The target, a bacterial endonuclease: MDEKRCKICQKILPIEEFEKNQYNKAGDVIRRSECRTCRKYKKPIPSSLKNAFERTNPRPTIGASFKCPICERTLIIEKNRDVNLDHDHYTGAIRGYVCNDCNTGMGKFKDNIFVLERAINWLKGKDE

The starting design, a 64-residue minibinder: MSELARRLLAILIEYEDPEEIDRAFAEEVRRAGVSEEETDRILVEVLRGYLEYAAAYREARRQQ

In silico complex, binder last:
């Protein structure tokens, strides 16, 4: 019986719970990493929501000073990618603007609070 | 939360395709007759509510 672990809920589910995404060069189907249930809430930000947010919260412009709400460092914006509009990867909900370093750093921890908490505990020093 | 914001939030939760969501939003906004400026304020309200919904859903999913 073919099974796959959902990267969102961590449940091991029948392969049918994972939508077909594409085919590799050998013609094998490549399935999505999130189960159908979790994909329902991991969606791209609709344009109307992104546009409304940006109209009410203008993106910091090149040349402006930006203080990242996560790392609290201040940077002068030199290119558009220095600041990113962050969103919840499970729901698509917009959280706000953060610096690129914090955005990519959260991604390396899978945008997952439990992973981040374990990393914090690791840094606090396990002498064992 | 306003009645229009609640209807838009329900659409956002129920639908998967962002283009389908945008079309449904436009129809609801047209029926309500609100200005573009008021629409933006309502959409930002919807964003806040969606974040709260997502956090609650993730917690409930974790407990299953």
């Amino acid at each position: 019986m073919d099974e796959k672990r959902c990267k969102i809920c961590q449940k091991i589910l029948p392969i049918e719970e994972f939508e077909k995404n594409q085919y590799n060069k050998a013609g094998d189907v490549i399935r999505r990493s999130e189960c159908r249930t979790c994909r329902k809430y991991k969606k791209p930000i609709p344009s109307s929501l992104k546009n409304a947010f940006e109209r009410t919260n203008p993106r910091p412009t090149i040349g402006a000073s930006f203080k990242c709400p996560i790392c609290e460092r201040t940077l002068i914006i030199e290119k558009n990618r220095d600041v990113n509009l962050d969103h919840d990867h499970y729901t698509g909900a917009i959280r706000g603007y953060v610096c690129n370093d914090c955005n990519t750093g959260m991604g390396k921890f899978k945008d997952n609070i439990f992973v981040l908490e374990r990393a914090i505990n690791w840094l606090k020093g396990k002498d064992e | 939360m306003s009645e229009l914001a609640r209807r838009l939030l329900a659409i956002l939760i129920e639908y998967e395709d962002p283009e389908e969501i945008d079309r449904a939003f436009a129809e609801e906004v047209r029926r309500a007759g609100v200005s573009e400026e008021e629409t933006d304020r309502i959409l930002v309200e919807v964003l806040r509510g969606y974040l709260e919904y997502a956090a609650a859903y993730r917690e409930a999913r974790r407990q299953q």

The site centres on a target loop carrying K43, P44 and P46, and the following helix with S47, S48, L49, A52 and R55. Beside these lie target Y41 and a loop running from D88 to I94. The binder's first two helices meet the K43 loop and the start of the helix after it, while its long third helix stretches from target R55 past Y41 to K11 and F114.

All structures and binding effects here are predictions, not measurements, and may be mistaken. Each variant is built on the current lead, initially the starting design, and compared with it. Swap positions refer to the binder.

## Variant 1: position 13

Swapping I to Y at position 13 has a negative predicted effect. In the first helix, I13 only grazes target Y41 and K43. The tyrosine variant cannot be placed reliably on the target, so its contacts offer no explanation.

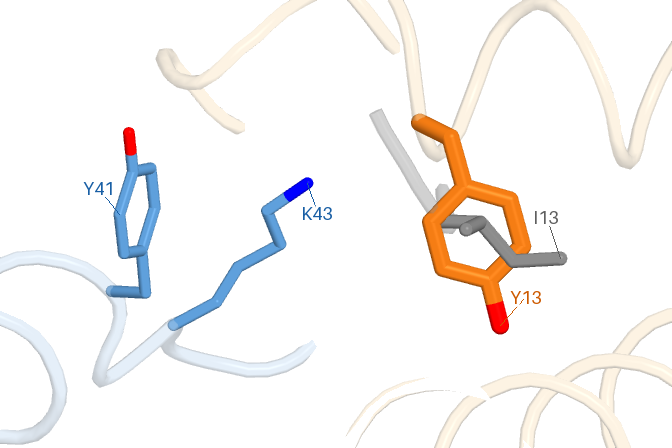
I to Y at position 13, with the old side chain gray, the new one orange, and target Y41 and K43 blue. The close-ups each come from a single predicted structure, whose polar contacts are dashed; the text goes by what most predictions agree on, which may be fewer bonds.

## Variant 2: position 21

For I to Y at position 21, the predicted effect is strongly negative. I21, in the second helix, rests against target P46. A larger ring with a polar tip may not fit this spot, though the variant's binding geometry is too uncertain to confirm that.

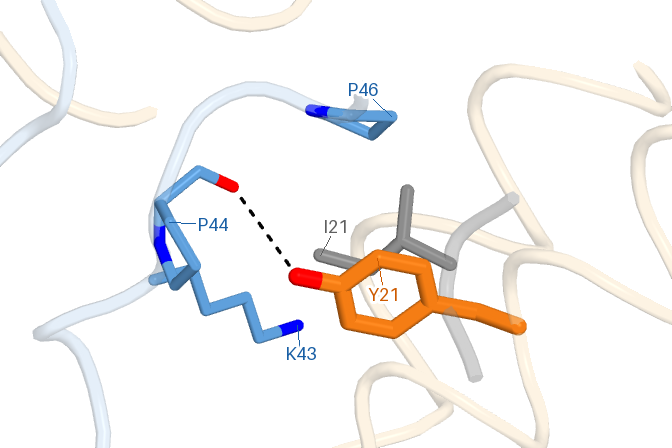
I to Y at position 21, beside target K43, P44 and P46.

## Variant 3: position 25

F to L at position 25 comes out negative in the prediction. F25 extends from the second helix onto target L49. Leucine is also hydrophobic but shorter, and may cover that residue less well. No dependable model of the new contact emerges.

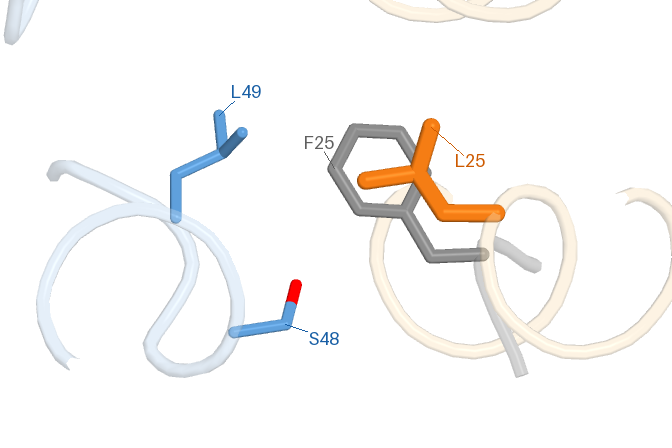
F to L at position 25, with target S48 and L49.

## Variant 4: position 46

The predicted effect of V to R at position 46 is negative. V46, in the third helix, lies at the edge of target L49. The variant's placement is uncertain, but a long, charged side chain plausibly suits this nonpolar neighbour less than valine does.

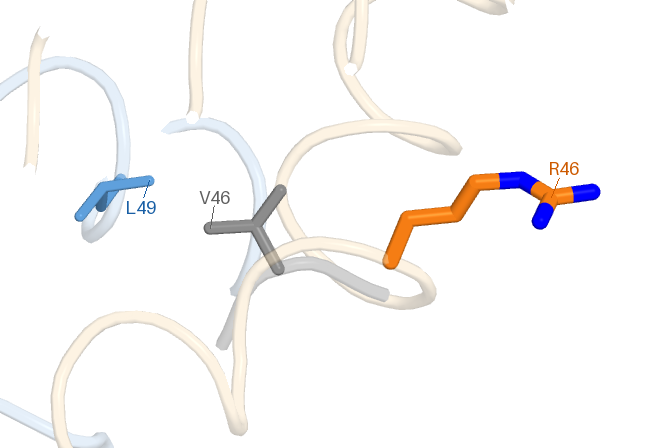
V to R at position 46, near target L49.

## Variant 5: position 16

Changing E to F at position 16 gives a strongly negative predicted effect. E16 sits in the loop after the first helix, just within reach of target K40 and K43. Losing an acid near these lysines may remove a useful attraction, although the variant yields no trustworthy pose to check.

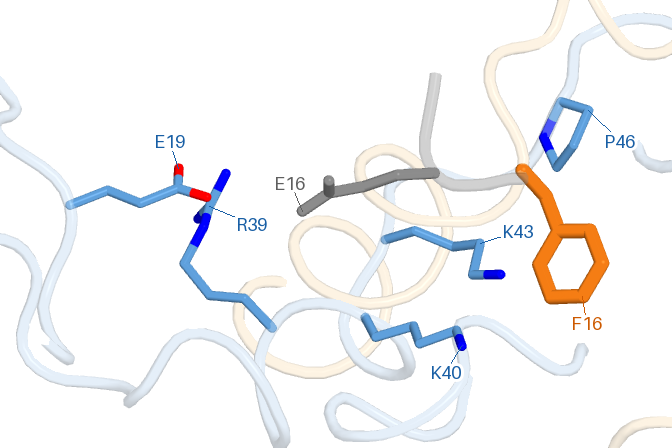
E to F at position 16, overlaid on the current lead's pose, with target E19, R39, K40, K43 and P46.

## Variant 6: position 57

With Y to W at position 57, the predicted effect is neutral. Y57, late in the third helix, lies against target Y41. Tryptophan keeps that aromatic contact and also reaches target C38, without evident benefit. The current lead keeps tyrosine.

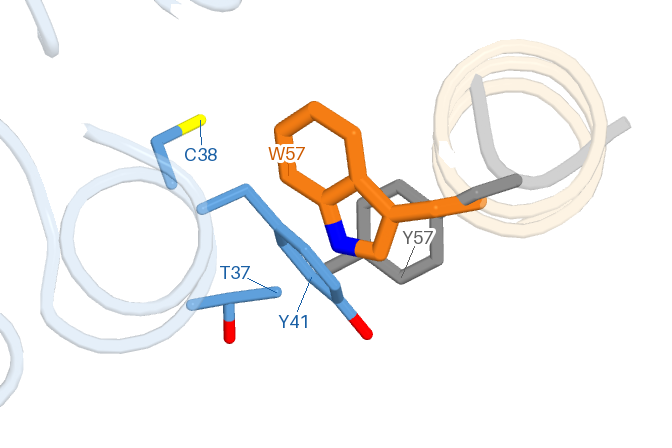
Y to W at position 57, with target T37, C38 and Y41.

## Variant 7: position 13

I to D at position 13 has a negative predicted effect. Isoleucine's light contact with target Y41 and K43 gives way to an uncertain pose. Since both a large aromatic and a small acid fare worse, isoleucine may help shape the end of the binder's first helix.

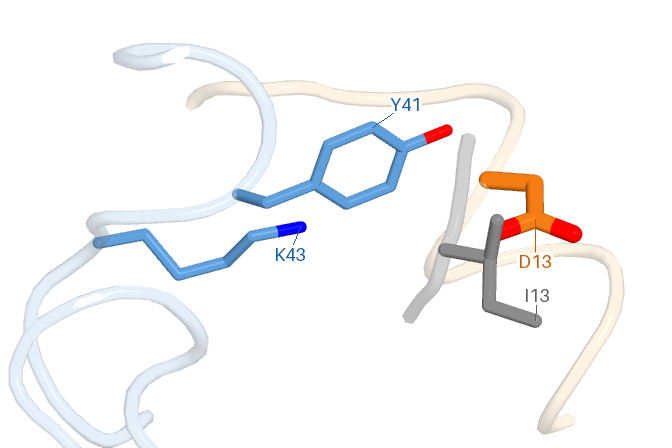
I to D at position 13, overlaid on the current lead's pose, near target Y41 and K43.

## Variant 8: positions 22 and 43

This variant pairs D to E at position 22 with L to F at position 43, and the predicted effect is positive. Both swaps enter the current lead.

Like the aspartate, E22 in the second helix touches target P46 and hydrogen bonds to the backbone of target S47 and S48 and to the S48 side chain. An acid suits the exposed backbone NH groups at the start of a helix. F43, in the third helix, covers target S48, L49 and A52 as leucine does. Elsewhere, binder V44 gains target F53 and binder Y57 gains target C38, while binder L12 and P18 lose some packing. The larger side chains may fit more snugly, but neither can be credited alone.

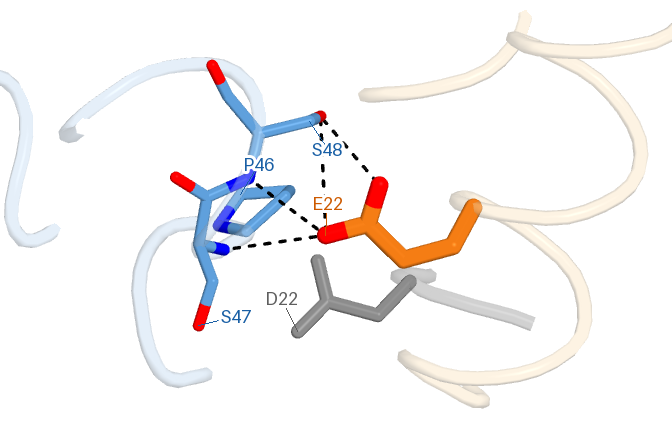
D to E at position 22, with target P46, S47 and S48.

## Variant 9: position 58

Swapping R to E at position 58 is predicted to be neutral. R58, in the third helix, forms a salt bridge with target D88 and touches target I8 and Y90. Glutamate instead hydrogen bonds to target Y41, and the binder shifts, pairing its E14 with target K40 while loosening around target P46. Gains and losses may cancel, and R58 stays.

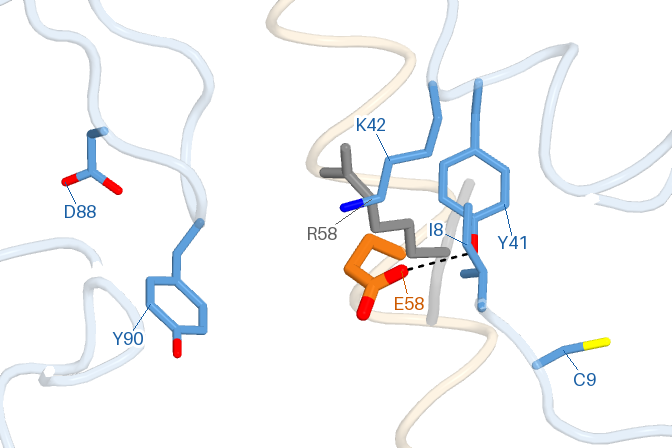
R to E at position 58, among target I8, C9, Y41, K42, D88 and Y90.

## Variant 10: position 54

For A to I at position 54, the predicted effect is strongly positive. The small alanine in the third helix scarcely reaches target D88, Y90 and T91. Isoleucine settles against target Y41 and T91, apparently filling space between them with a branched, nonpolar side chain. Although binder V44 and R58 lose some packing, this becomes the current lead.

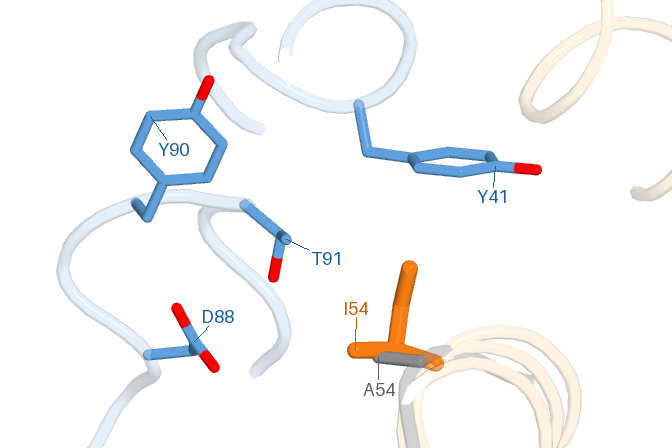
A to I at position 54, with target Y41, D88, Y90 and T91.

## Variant 11: position 54

I to Q at position 54 gives a strongly negative prediction. Glutamine still meets target Y41 and T91, so reaching them seems insufficient: the space probably favors a hydrophobic group over an amide that needs hydrogen-bond partners. Binder P18 also loses target P44, and binder L47 loses target I94. I54 stays.

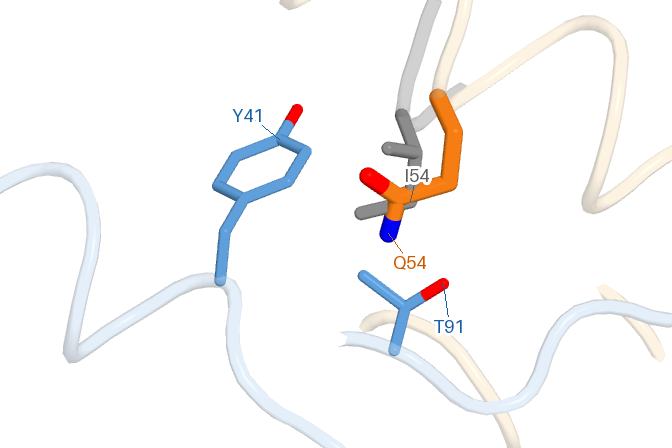
I to Q at position 54, beside target Y41 and T91.

## Variant 12: position 47

The predicted effect of L to S at position 47 is positive. Leucine, midway along the third helix, contacts target I45, L49, F53 and I94, whereas serine only brushes L49 and I94. Binder L12 and I21 also lose target P46, so the contacts do not explain the gain. Possibly a smaller residue lets the helix seat more comfortably. Serine is carried forward in the current lead.

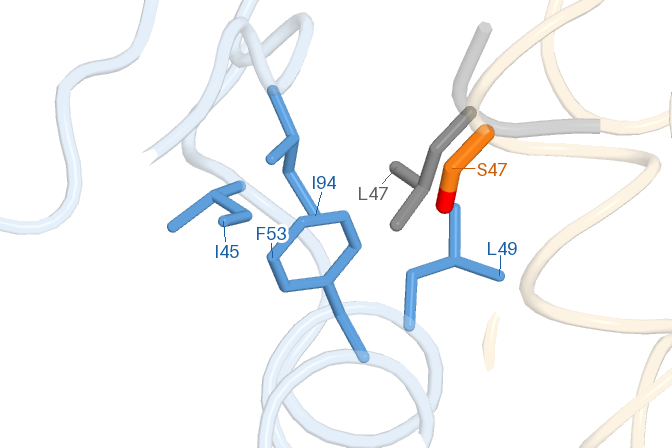
L to S at position 47, with target I45, L49, F53 and I94.

## Variant 13: positions 53 and 62

Together, Y to F at position 53 and R to K at position 62 have a neutral predicted effect. Both lie in the third helix. Phenylalanine stays against target Y41 without tyrosine's hydrogen bond, and lysine preserves arginine's contact with target F114 and salbridge to target E117. The ring and the positive charge may be what count. Neither swap is kept.

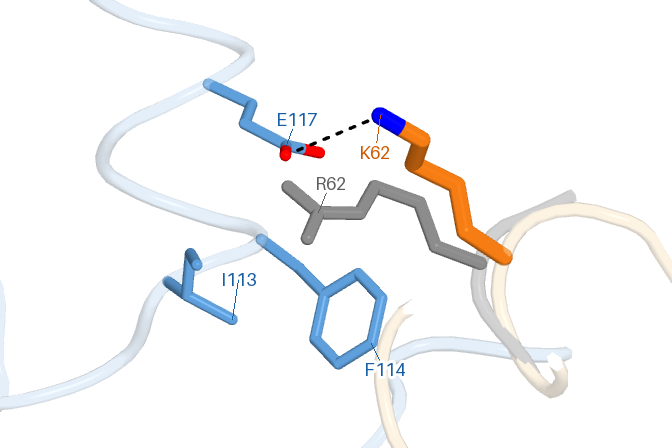
R to K at position 62, with target I113, F114 and E117.

## Variant 14: position 25

Changing F to Q at position 25 has a strongly negative predicted effect. Glutamine makes only glancing contact with target S48 and L49, and binder E22 loses its hydrogen bonds to target S48. Taken with the leucine variant, this suggests that a large hydrophobic ring both covers target L49 and steadies the polar contacts nearby.

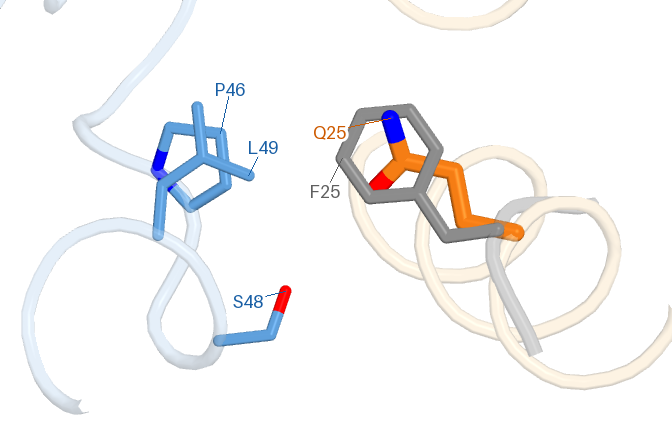
F to Q at position 25, near target P46, S48 and L49.

## Variant 15: position 47

With S to Y at position 47, the predicted effect is strongly negative. Tyrosine reaches much further than serine, contacting target I45, L49, F53, A93 and I94 and hydrogen bonding to the I94 backbone. Meanwhile binder Y50 loses its hydrogen bond to the target T91 backbone and its packing with target T91 and A93. Serine ranks above both leucine and tyrosine, which suggests that bulk here compromises the surrounding fit.

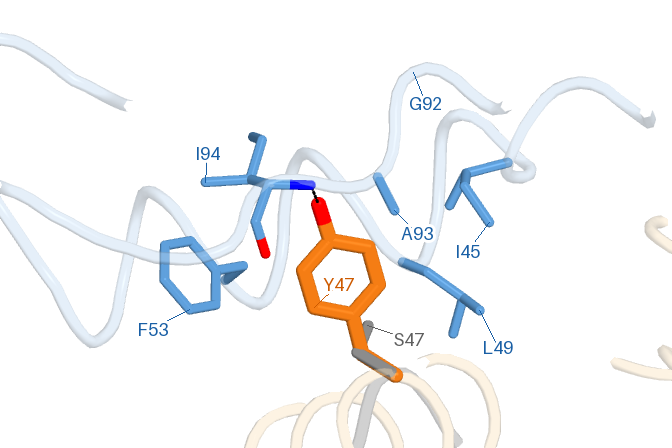
S to Y at position 47, among target I45, L49, F53, G92, A93 and I94.

## Variant 16: positions 22 and 40

Combining E to H at position 22 with D to Y at position 40 gives a strongly negative predicted effect. In the current lead, E22 hydrogen bonds to target S47 and S48, while D40, early in the third helix, touches target A52 and pairs with target R55. Removing both acids probably undoes these anchors, but the new pose is unreliable and the swaps cannot be judged separately.

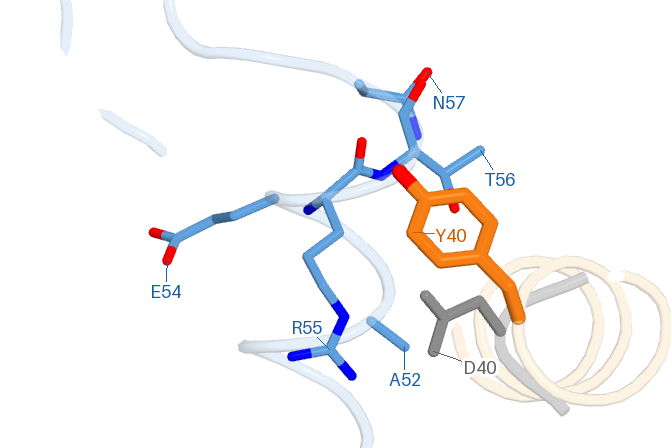
D to Y at position 40, overlaid on the current lead's pose, with target A52, E54, R55, T56 and N57.

## Variant 17: positions 43 and 57

F to L at position 43 and Y to W at position 57 are jointly neutral in the prediction. Leucine covers the same target S48, L49 and A52, and tryptophan keeps target C38 and Y41 but not T37. Binder L12 gains packing, while binder Y53 loses its hydrogen bond to target Y41. Both positions appear to tolerate similar side chains, and the current lead is unchanged.

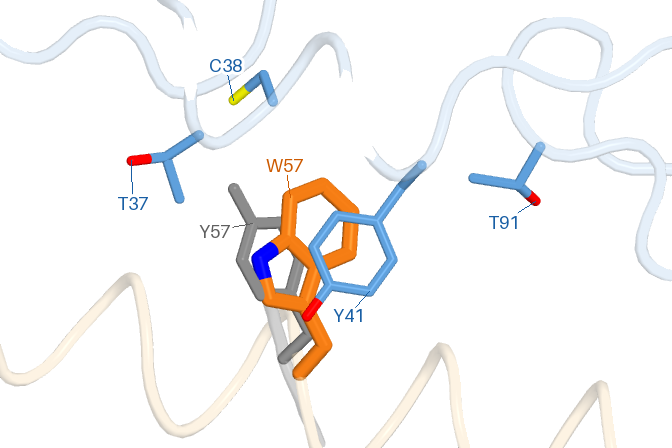
Y to W at position 57, with target T37, C38, Y41 and T91.

## Variant 18: positions 40 and 50

For D to N at position 40 with Y to S at position 50, the predicted effect is strongly negative. Asparagine lacks the charge that pairs with target R55, and serine is probably too short to replace tyrosine's reach from the third helix to target T91 and A93. Either loss could be responsible, and the modelled complex is too uncertain to say more.

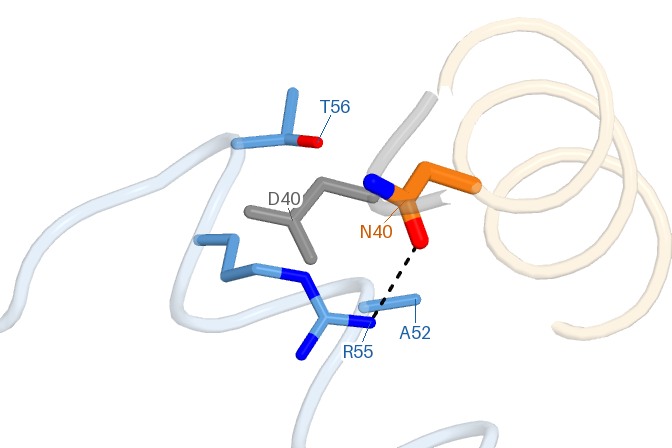
D to N at position 40, beside target A52, R55 and T56.

## Variant 19: position 46

V to W at position 46 has a strongly negative predicted effect. In the current lead, valine sits against target L49, while the tryptophan variant finds no convincing placement. As arginine also fares worse here, the likely constraint is room for only a compact side chain.

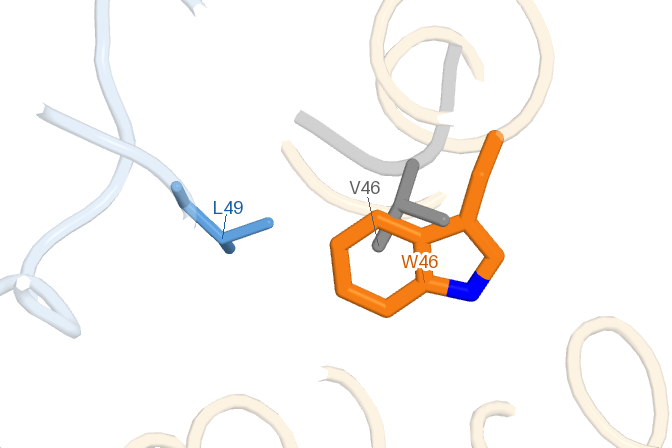
V to W at position 46, overlaid on the current lead's pose, near target L49.

## The final design

The best design overall: MSELARRLLAILIEYEDPEEIERAFAEEVRRAGVSEEETDRIFVEVSRGYLEYIAAYREARRQQ

It carries D to E at position 22, L to F at 43, L to S at 47 and A to I at 54. Their combined predicted effect is strongly positive relative to the start, and the interface is modelled with confidence.

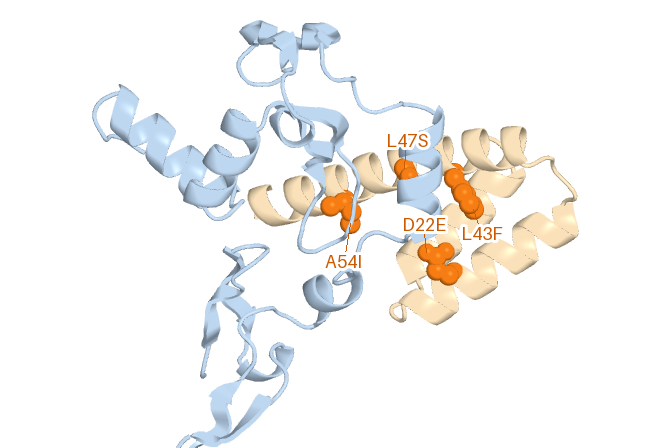
The final complex, with the target pale blue, the binder pale orange, and side chains that differ from the start as orange spheres.

## What this target wants

The predictions favor hydrophobic side chains matched to the available space. On the binder, that means isoleucine at 54 against target Y41 and T91, phenylalanine at 25 and compact valine at 46 against target L49, and isoleucine at 21 beside the target's K43 loop. Position 47 does best with small serine, even though larger residues touch more of the target.

Polar anchors surround this packing in the favored design. Binder E22 caps the target helix at S47 and S48, binder D40 pairs with target R55, and binder Y50 hydrogen bonds to the target T91 backbone. The evidence for these comes from paired swaps, so their individual weights are uncertain. There appears to be more freedom at binder 43 (L or F), 53 and 57 (aromatic), 62 (basic) and 58, where even a charge reversal is tolerated.

The predictions argue against added bulk at binder 21, 46 or 47, a polar amide at 25 or 54, a smaller side chain at 25, and removing the acids at 22 and 40 together. They also favor keeping binder I13 and E16, however slight their contacts look.